# Design review: a minibinder for the response regulator AlgR

The target is AlgR, a bacterial two-component response regulator of the LytT family.

Target sequence: MDKVTQRQQIAAKTYRGVELIPTENIYYFLADQKYVSVRHKNGSVLIDETLKELEQEFGNRFIRIHRNALISLDYLDGLELVSAGQYQVRCREIDERLAVSRRHLPTLRNKIFHL

Starting minibinder: MSLADYLVNELDEIAEEHIDNGLPKGETRRRLYGLLRIAEASGDKRAIDDARQFIEEVERDYLNQ

Here is the predicted structure of the unmutated complex.
Amino acid sequence: MDKVTQRQQIAAKTYRGVELIPTENIYYFLADQKYVSVRHKNGSVLIDETLKELEQEFGNRFIRIHRNALISLDYLDGLELVSAGQYQVRCREIDERLAVSRRHLPTLRNKIFHL
Amino acid sequence: MSLADYLVNELDEIAEEHIDNGLPKGETRRRLYGLLRIAEASGDKRAIDDARQFIEEVERDYLNQ
């Protein structure tokens, strides 16, 4: 049973104030040094939360694909082999591809084939 | 599982611990380079090359800030 404490929006501080990002609009989270980048329908924004915290809160909707990345199951479009043993995920509506680490590949493959 | 594959998995787990749980940079380095010394002692060229490349990436992306 999903608890009511899962956020429906993430607040990100920006130069102009605070941007509220509906979690349903998020394609992926990417750890970049000391911040996490939130890629969403209107661009990208940085937040001061960890992938571990995000994974714990949103694990029913996002899956860890790499030590540095969580991808939305709603926007996950495919798993592509790009070279010997190296996989990437395709995300709907955007052109960037995200690397899948070897440690996370088995769990991702299992999830894809049981959706 | 090859030695190279095993060591890269262990290195990745250390890097993820740094990202997820705030393992200090000094301790992260100690653990990474400890595994590199194991790879070097093995004499396995692939294990050595893969470990060095992995550690270089982690240093660039997360530790040299």

All structures and binding changes here are computed, and none is confirmed by measurement.

## 1. Asn9 and Glu13

The first design swaps the binder's asparagine 9 to aspartate and glutamate 13 to aspartate. In helix 1, Asn9 rests against target Arg103, which Glu13 only grazes. The variant seems, in the model, to bind less strongly than the current lead, the starting design. No reliable pose emerges, so adding negative charge near an arginine is apparently not enough.

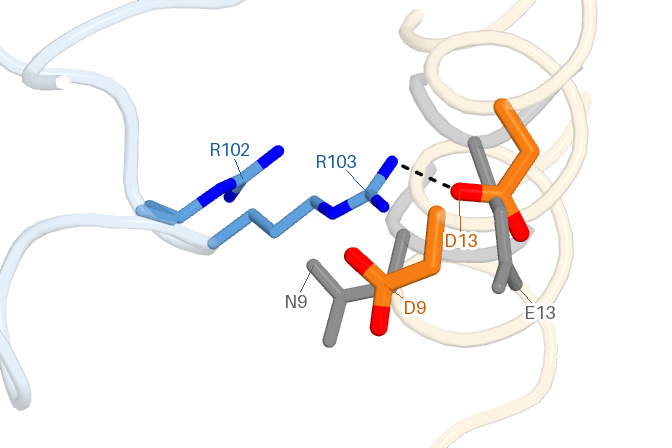
Asparagine 9 and glutamate 13 to aspartate near Arg102 and Arg103, with old side chains gray, new ones orange and target residues blue. Here and below, any dashes link polar atoms that lie close in one sampled model; the text counts only contacts that most of the models share.

## 2. Glu13 and Glu57

Here glutamate 13 goes to alanine and glutamate 57, in helix 3, to phenylalanine. They brush target Arg103 and Arg67, respectively. Introducing the pair sharply decreases predicted affinity. The binder finds no clear placement; even loosely engaged acids may help it approach this basic surface.

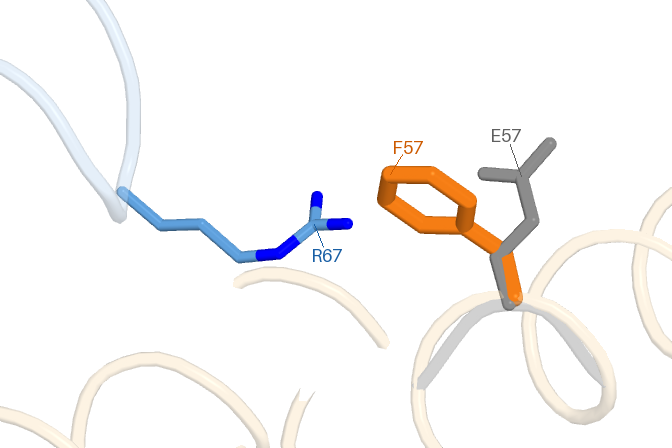
Glutamate 57 to phenylalanine beside target Arg67, overlaid on the earlier pose.

## 3. Asp12 and Glu13

The swaps are aspartate 12 to leucine and glutamate 13 to asparagine. Asp12 forms salt bridges with target Arg67 and Arg103, while Glu13 is marginal. Here is what they do in the model: affinity falls steeply. Docking becomes uncertain, plausibly because leucine cannot balance either arginine's charge.

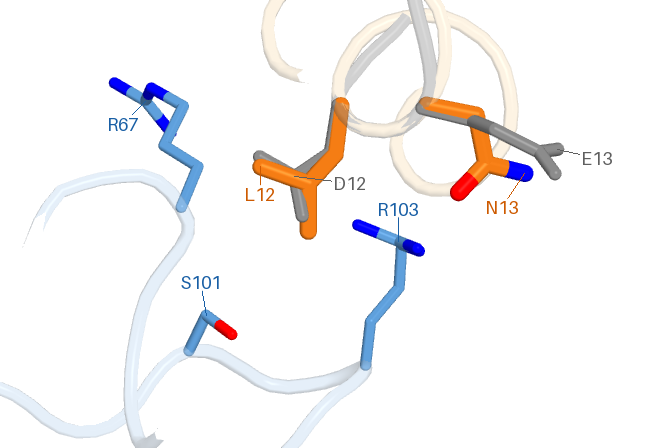
Aspartate 12 to leucine and glutamate 13 to asparagine, overlaid on the earlier pose near target Arg67, Ser101 and Arg103.

## 4. Glu16 and Asp20

This design takes glutamate 16 to arginine and aspartate 20 to glutamate, both in helix 1. Glu16 lies against target Arg64 and Arg67, pairs with Arg103 and hydrogen-bonds to His104. Asp20 touches target Lys52 and pairs with Arg64. The variant is expected to bind far more weakly than the current lead. Its pose is unresolved, and an arginine placed among arginines is probably repelled.

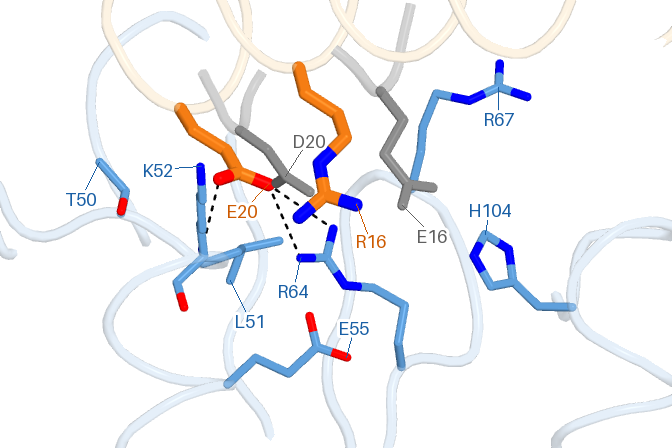
Glutamate 16 to arginine and aspartate 20 to glutamate near target Lys52, Arg64, Arg67 and His104.

## 5. Asp20 and Tyr62

Aspartate 20 to glutamate returns, with tyrosine 62 to glutamine. Asp20 bridges to target Arg64, and Tyr62, in helix 3, hydrogen-bonds to target Asn68. Predicted binding appears much weaker than the current lead's, with no dependable pose. The longer acid may fit poorly, or the aromatic ring may be missed.

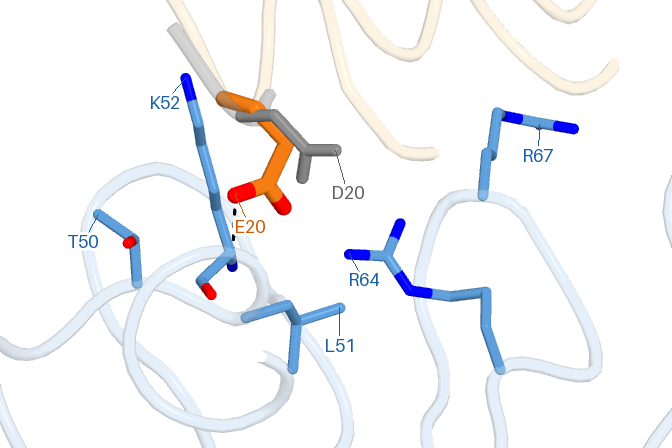
Aspartate 20 to glutamate near target Lys52, Arg64 and Arg67.

## 6. Asp5 and Asp12

Next come aspartate 5 to glutamate and aspartate 12 to histidine. Asp5, early in helix 1, pairs with target Arg102, and Asp12 with Arg67 and Arg103. These swaps greatly reduce computed affinity and leave the complex ill-defined. Glutamate preserves the charge while histidine does not, making position 12 the likelier cause.

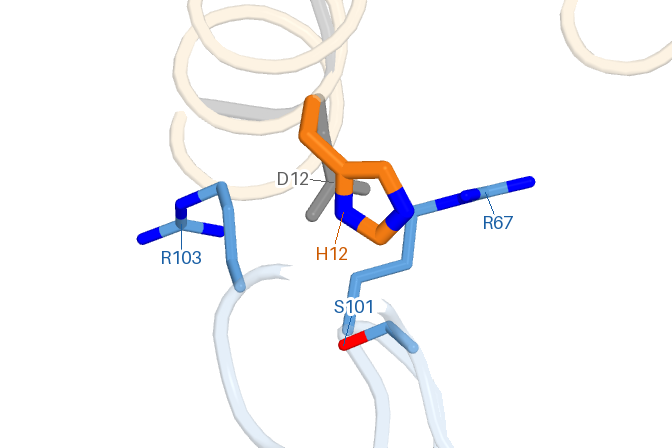
Aspartate 12 to histidine, overlaid on the earlier pose near target Arg67, Ser101 and Arg103.

## 7. Asp12 and Glu16

The design changes aspartate 12 to glutamate and glutamate 16 to serine. Both original acids contact target Arg67 and Arg103. The modelled effect is a large loss of affinity, without a settled pose. Serine is short and neutral, and a longer acid one turn away apparently cannot compensate.

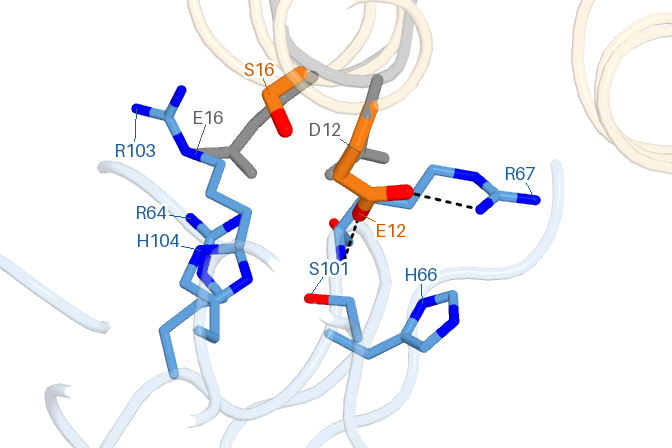
Aspartate 12 to glutamate and glutamate 16 to serine near target Arg64, Arg67, Arg103 and His104.

## 8. Asp20 and Phe54

The swaps are aspartate 20 to tryptophan and phenylalanine 54 to glutamate. Asp20 meets target Lys52 and Arg64, while Phe54, in helix 3, lies against Arg67. Weaker binding than the current lead's is expected, and no pose is trustworthy. Losing a salt bridge and an aromatic surface could explain the decline, though not why it is milder than with gentler swaps at position 20.

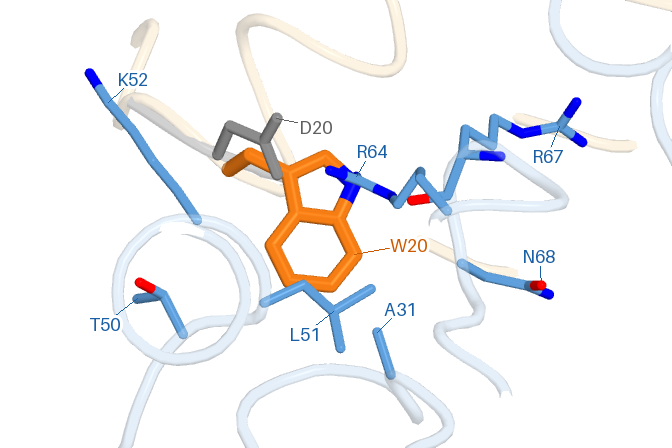
Aspartate 20 to tryptophan, overlaid on the earlier pose near target Lys52, Arg64 and Arg67.

## 9. Glu13 and Leu35

Here glutamate 13 becomes lysine and leucine 35 becomes tyrosine. Glu13 skims target Arg103; Leu35, in helix 2, has no lasting target contact. This variant seems to bind more strongly in the model, and it becomes the current lead.

Lys13 now packs against target Arg103, Tyr35 stays off the interface, and binder Tyr62 gains contact with target Arg67. Lysine's hydrocarbon stem may offer useful packing despite its charge, or Tyr35 may act through the fold. The design cannot separate these possibilities.

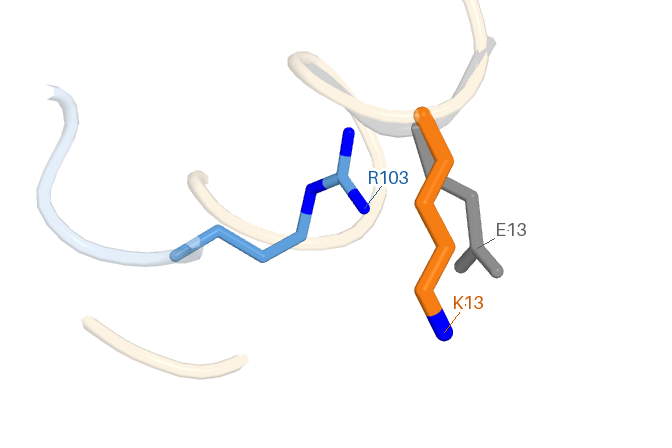
Glutamate 13 to lysine beside target Arg103.

## 10. Ala15 and Asp20

With Lys13 and Tyr35 carried forward, alanine 15 goes to aspartate and aspartate 20 to alanine. Ala15, in helix 1, just reaches target Arg67, and Asp20 pairs with Arg64. Introducing both cuts predicted affinity heavily, and docking is unresolved. An acid at 15 presumably cannot replace the one facing Arg64.

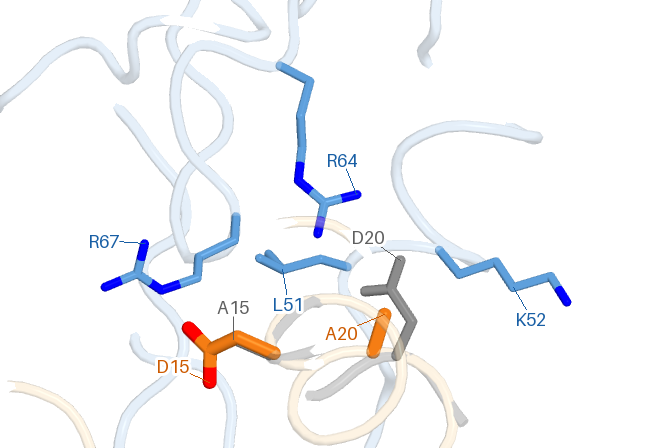
Aspartate 20 to alanine and alanine 15 to aspartate, overlaid on the earlier pose near target Lys52, Arg64 and Arg67.

## 11. Asp12 and Glu16

This design swaps aspartate 12 to alanine and glutamate 16 to proline. Asp12 pairs with target Arg67 and Arg103; Glu16 pairs with Arg103 and lies along Arg64 and Arg67. The computed result is far lower affinity, with no convincing pose. Both central charges disappear, and proline probably distorts helix 1.

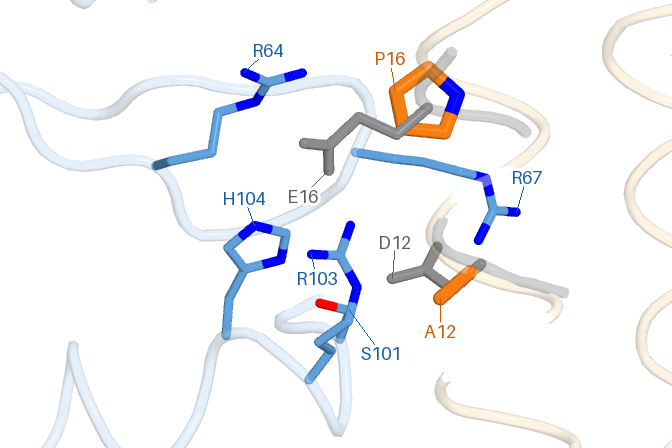
Glutamate 16 to proline and aspartate 12 to alanine, overlaid on the earlier pose near target Arg64, Arg67 and Arg103.

## 12. Glu16 and Glu57

The swaps are glutamate 16 to leucine and glutamate 57 to proline. In the current lead, Glu16 bridges to target Arg103 and Glu57 to Arg67. The variant is predicted to bind much more weakly, and its placement is uncertain. Leucine offers packing without charge, while proline removes another acid and may disrupt helix 3.

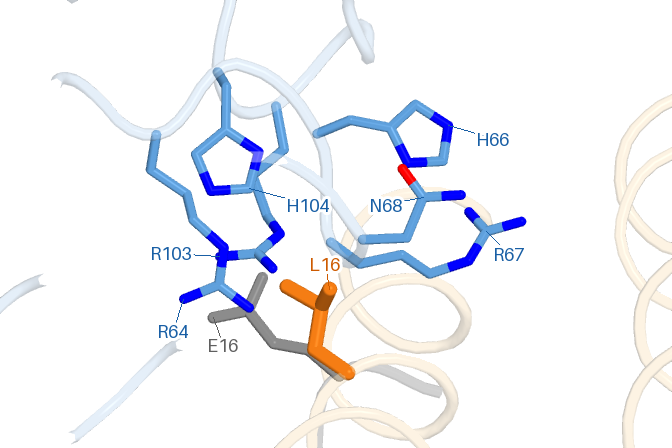
Glutamate 16 to leucine, overlaid on the earlier pose near target Arg64, Arg67, Arg103 and His104.

## 13. Lys13 and Ile19

Now lysine 13 goes to tryptophan and isoleucine 19 to aspartate. These helix 1 residues rest on target Arg103 and Arg67, respectively. Modelled binding looks far weaker than the current lead's, and no firm pose forms. Arg67 may need nonpolar cover here more than another acid, though tryptophan's bulk could also interfere.

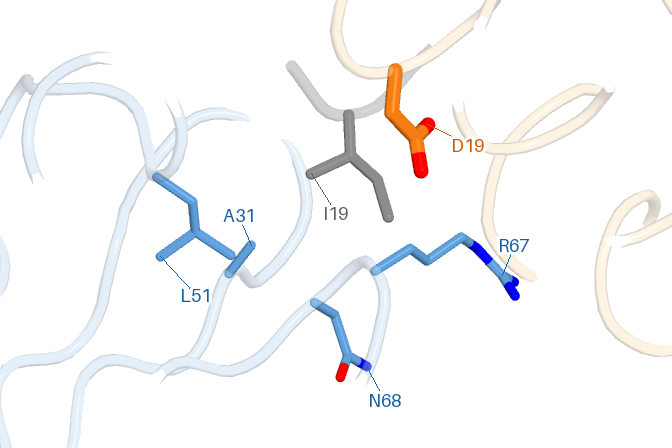
Isoleucine 19 to aspartate near target Ala31, Leu51, Arg67 and Asn68.

## 14. Lys45 and Tyr62

The design takes lysine 45 to glutamine and tyrosine 62 to tryptophan, both in helix 3. Lys45 makes no stable target contact; Tyr62 touches target Arg67 and hydrogen-bonds to Asn68. Introducing these swaps increases predicted affinity, making this the current lead.

Trp62 trades the tyrosine's contacts for packing against target Ala31, Asp32 and Gln33, and binder Val8 now meets target Arg102. Gln45 remains away from the target. The broader ring plausibly covers this strand and loop well, but removing a positive charge may also help against so basic a partner.

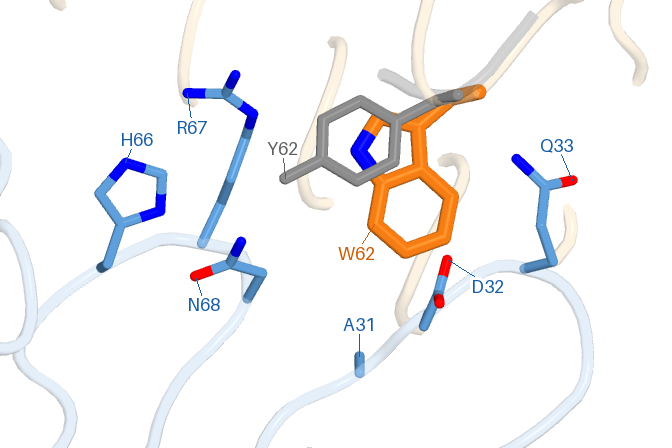
Tyrosine 62 to tryptophan near target Ala31, Asp32, Gln33, Arg67 and Asn68.

## 15. Glu16 and Phe54

With Gln45 and Trp62 retained, glutamate 16 becomes aspartate and phenylalanine 54 becomes lysine. Glu16 now pairs with both Arg64 and Arg103 on the target, and Phe54 lies against Arg67. The effect on computed affinity is a steep drop, with no reliable docking. Aspartate may be too short to span the arginines, and lysine likely repels Arg67.

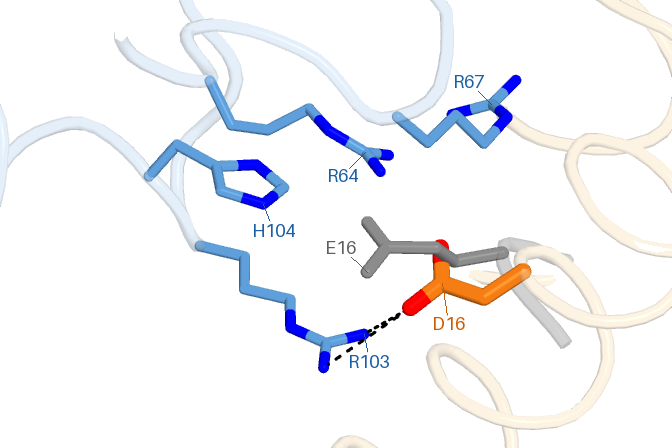
Glutamate 16 to aspartate near target Arg64, Arg67, Arg103 and His104.

## 16. Val8 and Glu57

The swaps are valine 8 to isoleucine and glutamate 57 to arginine. Val8, in helix 1, touches target Arg102, and Glu57 pairs with Arg67. Far weaker binding than the current lead's is expected, and the pose is undetermined. Reversing the charge beside Arg67 seems a likelier cause than one added methyl group.

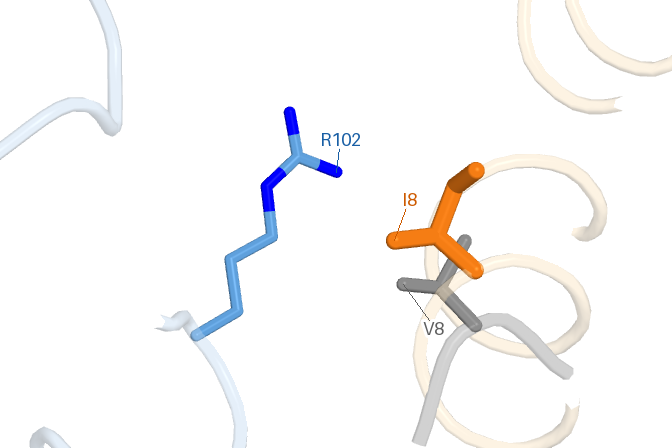
Valine 8 to isoleucine beside target Arg102.

## 17. Lys13 and Glu57

Glutamate 57 to arginine recurs, this time with lysine 13 to leucine. Glu57 bridges to target Arg67, and Lys13 lies along Arg103. Again the variant seems to bind much less strongly in the model, with no clear pose. The shared swap strengthens the suspicion about Arg57 but leaves leucine's own effect unknown.

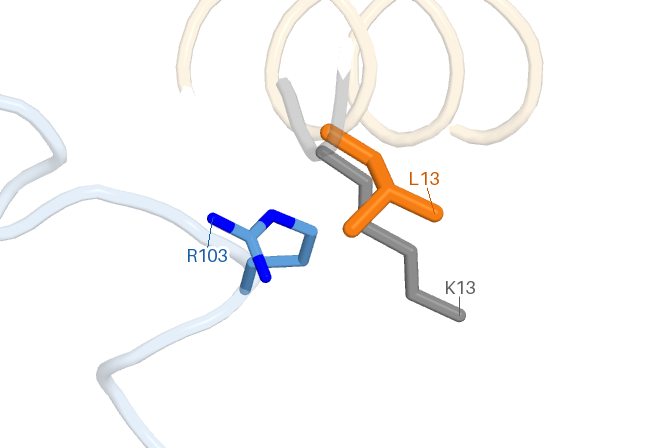
Lysine 13 to leucine beside target Arg103.

## 18. Leu11 and Asn64

This design swaps leucine 11 to alanine, in helix 1, and asparagine 64 to aspartate, in the binder's tail. Neither original residue keeps in contact with the target. Introducing them raises predicted affinity, and this becomes the current lead. The new residues make no steady contact either, so contacts do not explain the gain. Extra negative charge or altered helix packing might.

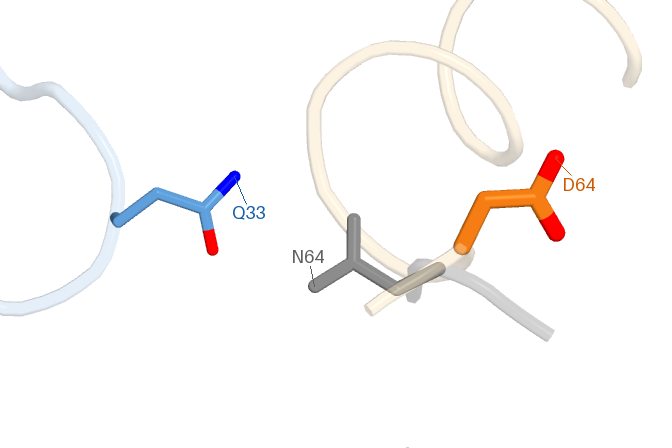
Asparagine 64 to aspartate, shown with target Gln33.

## What the predictions favor

The best design overall is design 18, which carries Ala11, Lys13, Tyr35, Gln45, Trp62 and Asp64. It is predicted to bind far better than the start, with a confidently modelled interface.

Final minibinder: MSLADYLVNEADKIAEEHIDNGLPKGETRRRLYGYLRIAEASGDQRAIDDARQFIEEVERDWLDQ

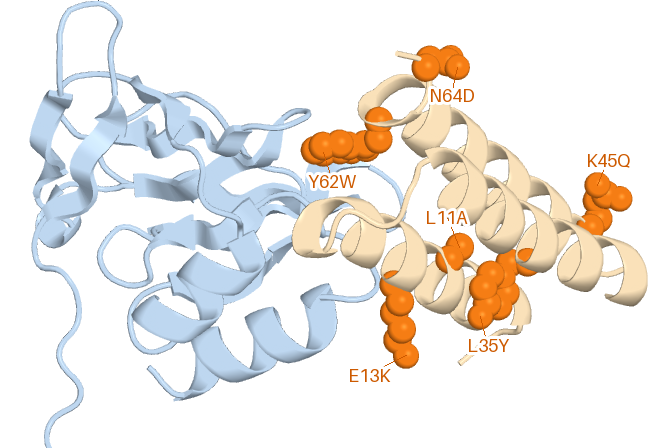
The final complex, with the target pale blue, the binder pale orange and side chains that differ from the start as orange spheres.

The predictions favor a row of acids on binder helix 1 facing the target's arginines: Asp5 to Arg102, Asp12 to Arg67 and Arg103, Glu16 to Arg64 and Arg103, and Asp20 to Arg64. Helix 3 adds Asp50 against Arg102 and Glu57 against Arg67.

Packing complements these charges. Binder Ile19 and Phe54 cover target Arg67, Val8 meets Arg102, and Asn9 and Lys13 flank Arg103. At the edges, binder Asn21 hydrogen-bonds to target Lys52, Asp61 makes a backbone hydrogen bond with Gln33, and the large ring of Trp62 covers Ala31 through Gln33.

Every design that alters position 12, 16, 20 or 57 loses predicted affinity, including those that only change an acid's length. Because swaps always come in pairs, individual blame remains an inference. The predictions favor leaving those acids intact and avoiding prolines in the contact helices, positive charges at 16, 54 or 57, and charged replacements for the nonpolar residues around Arg67.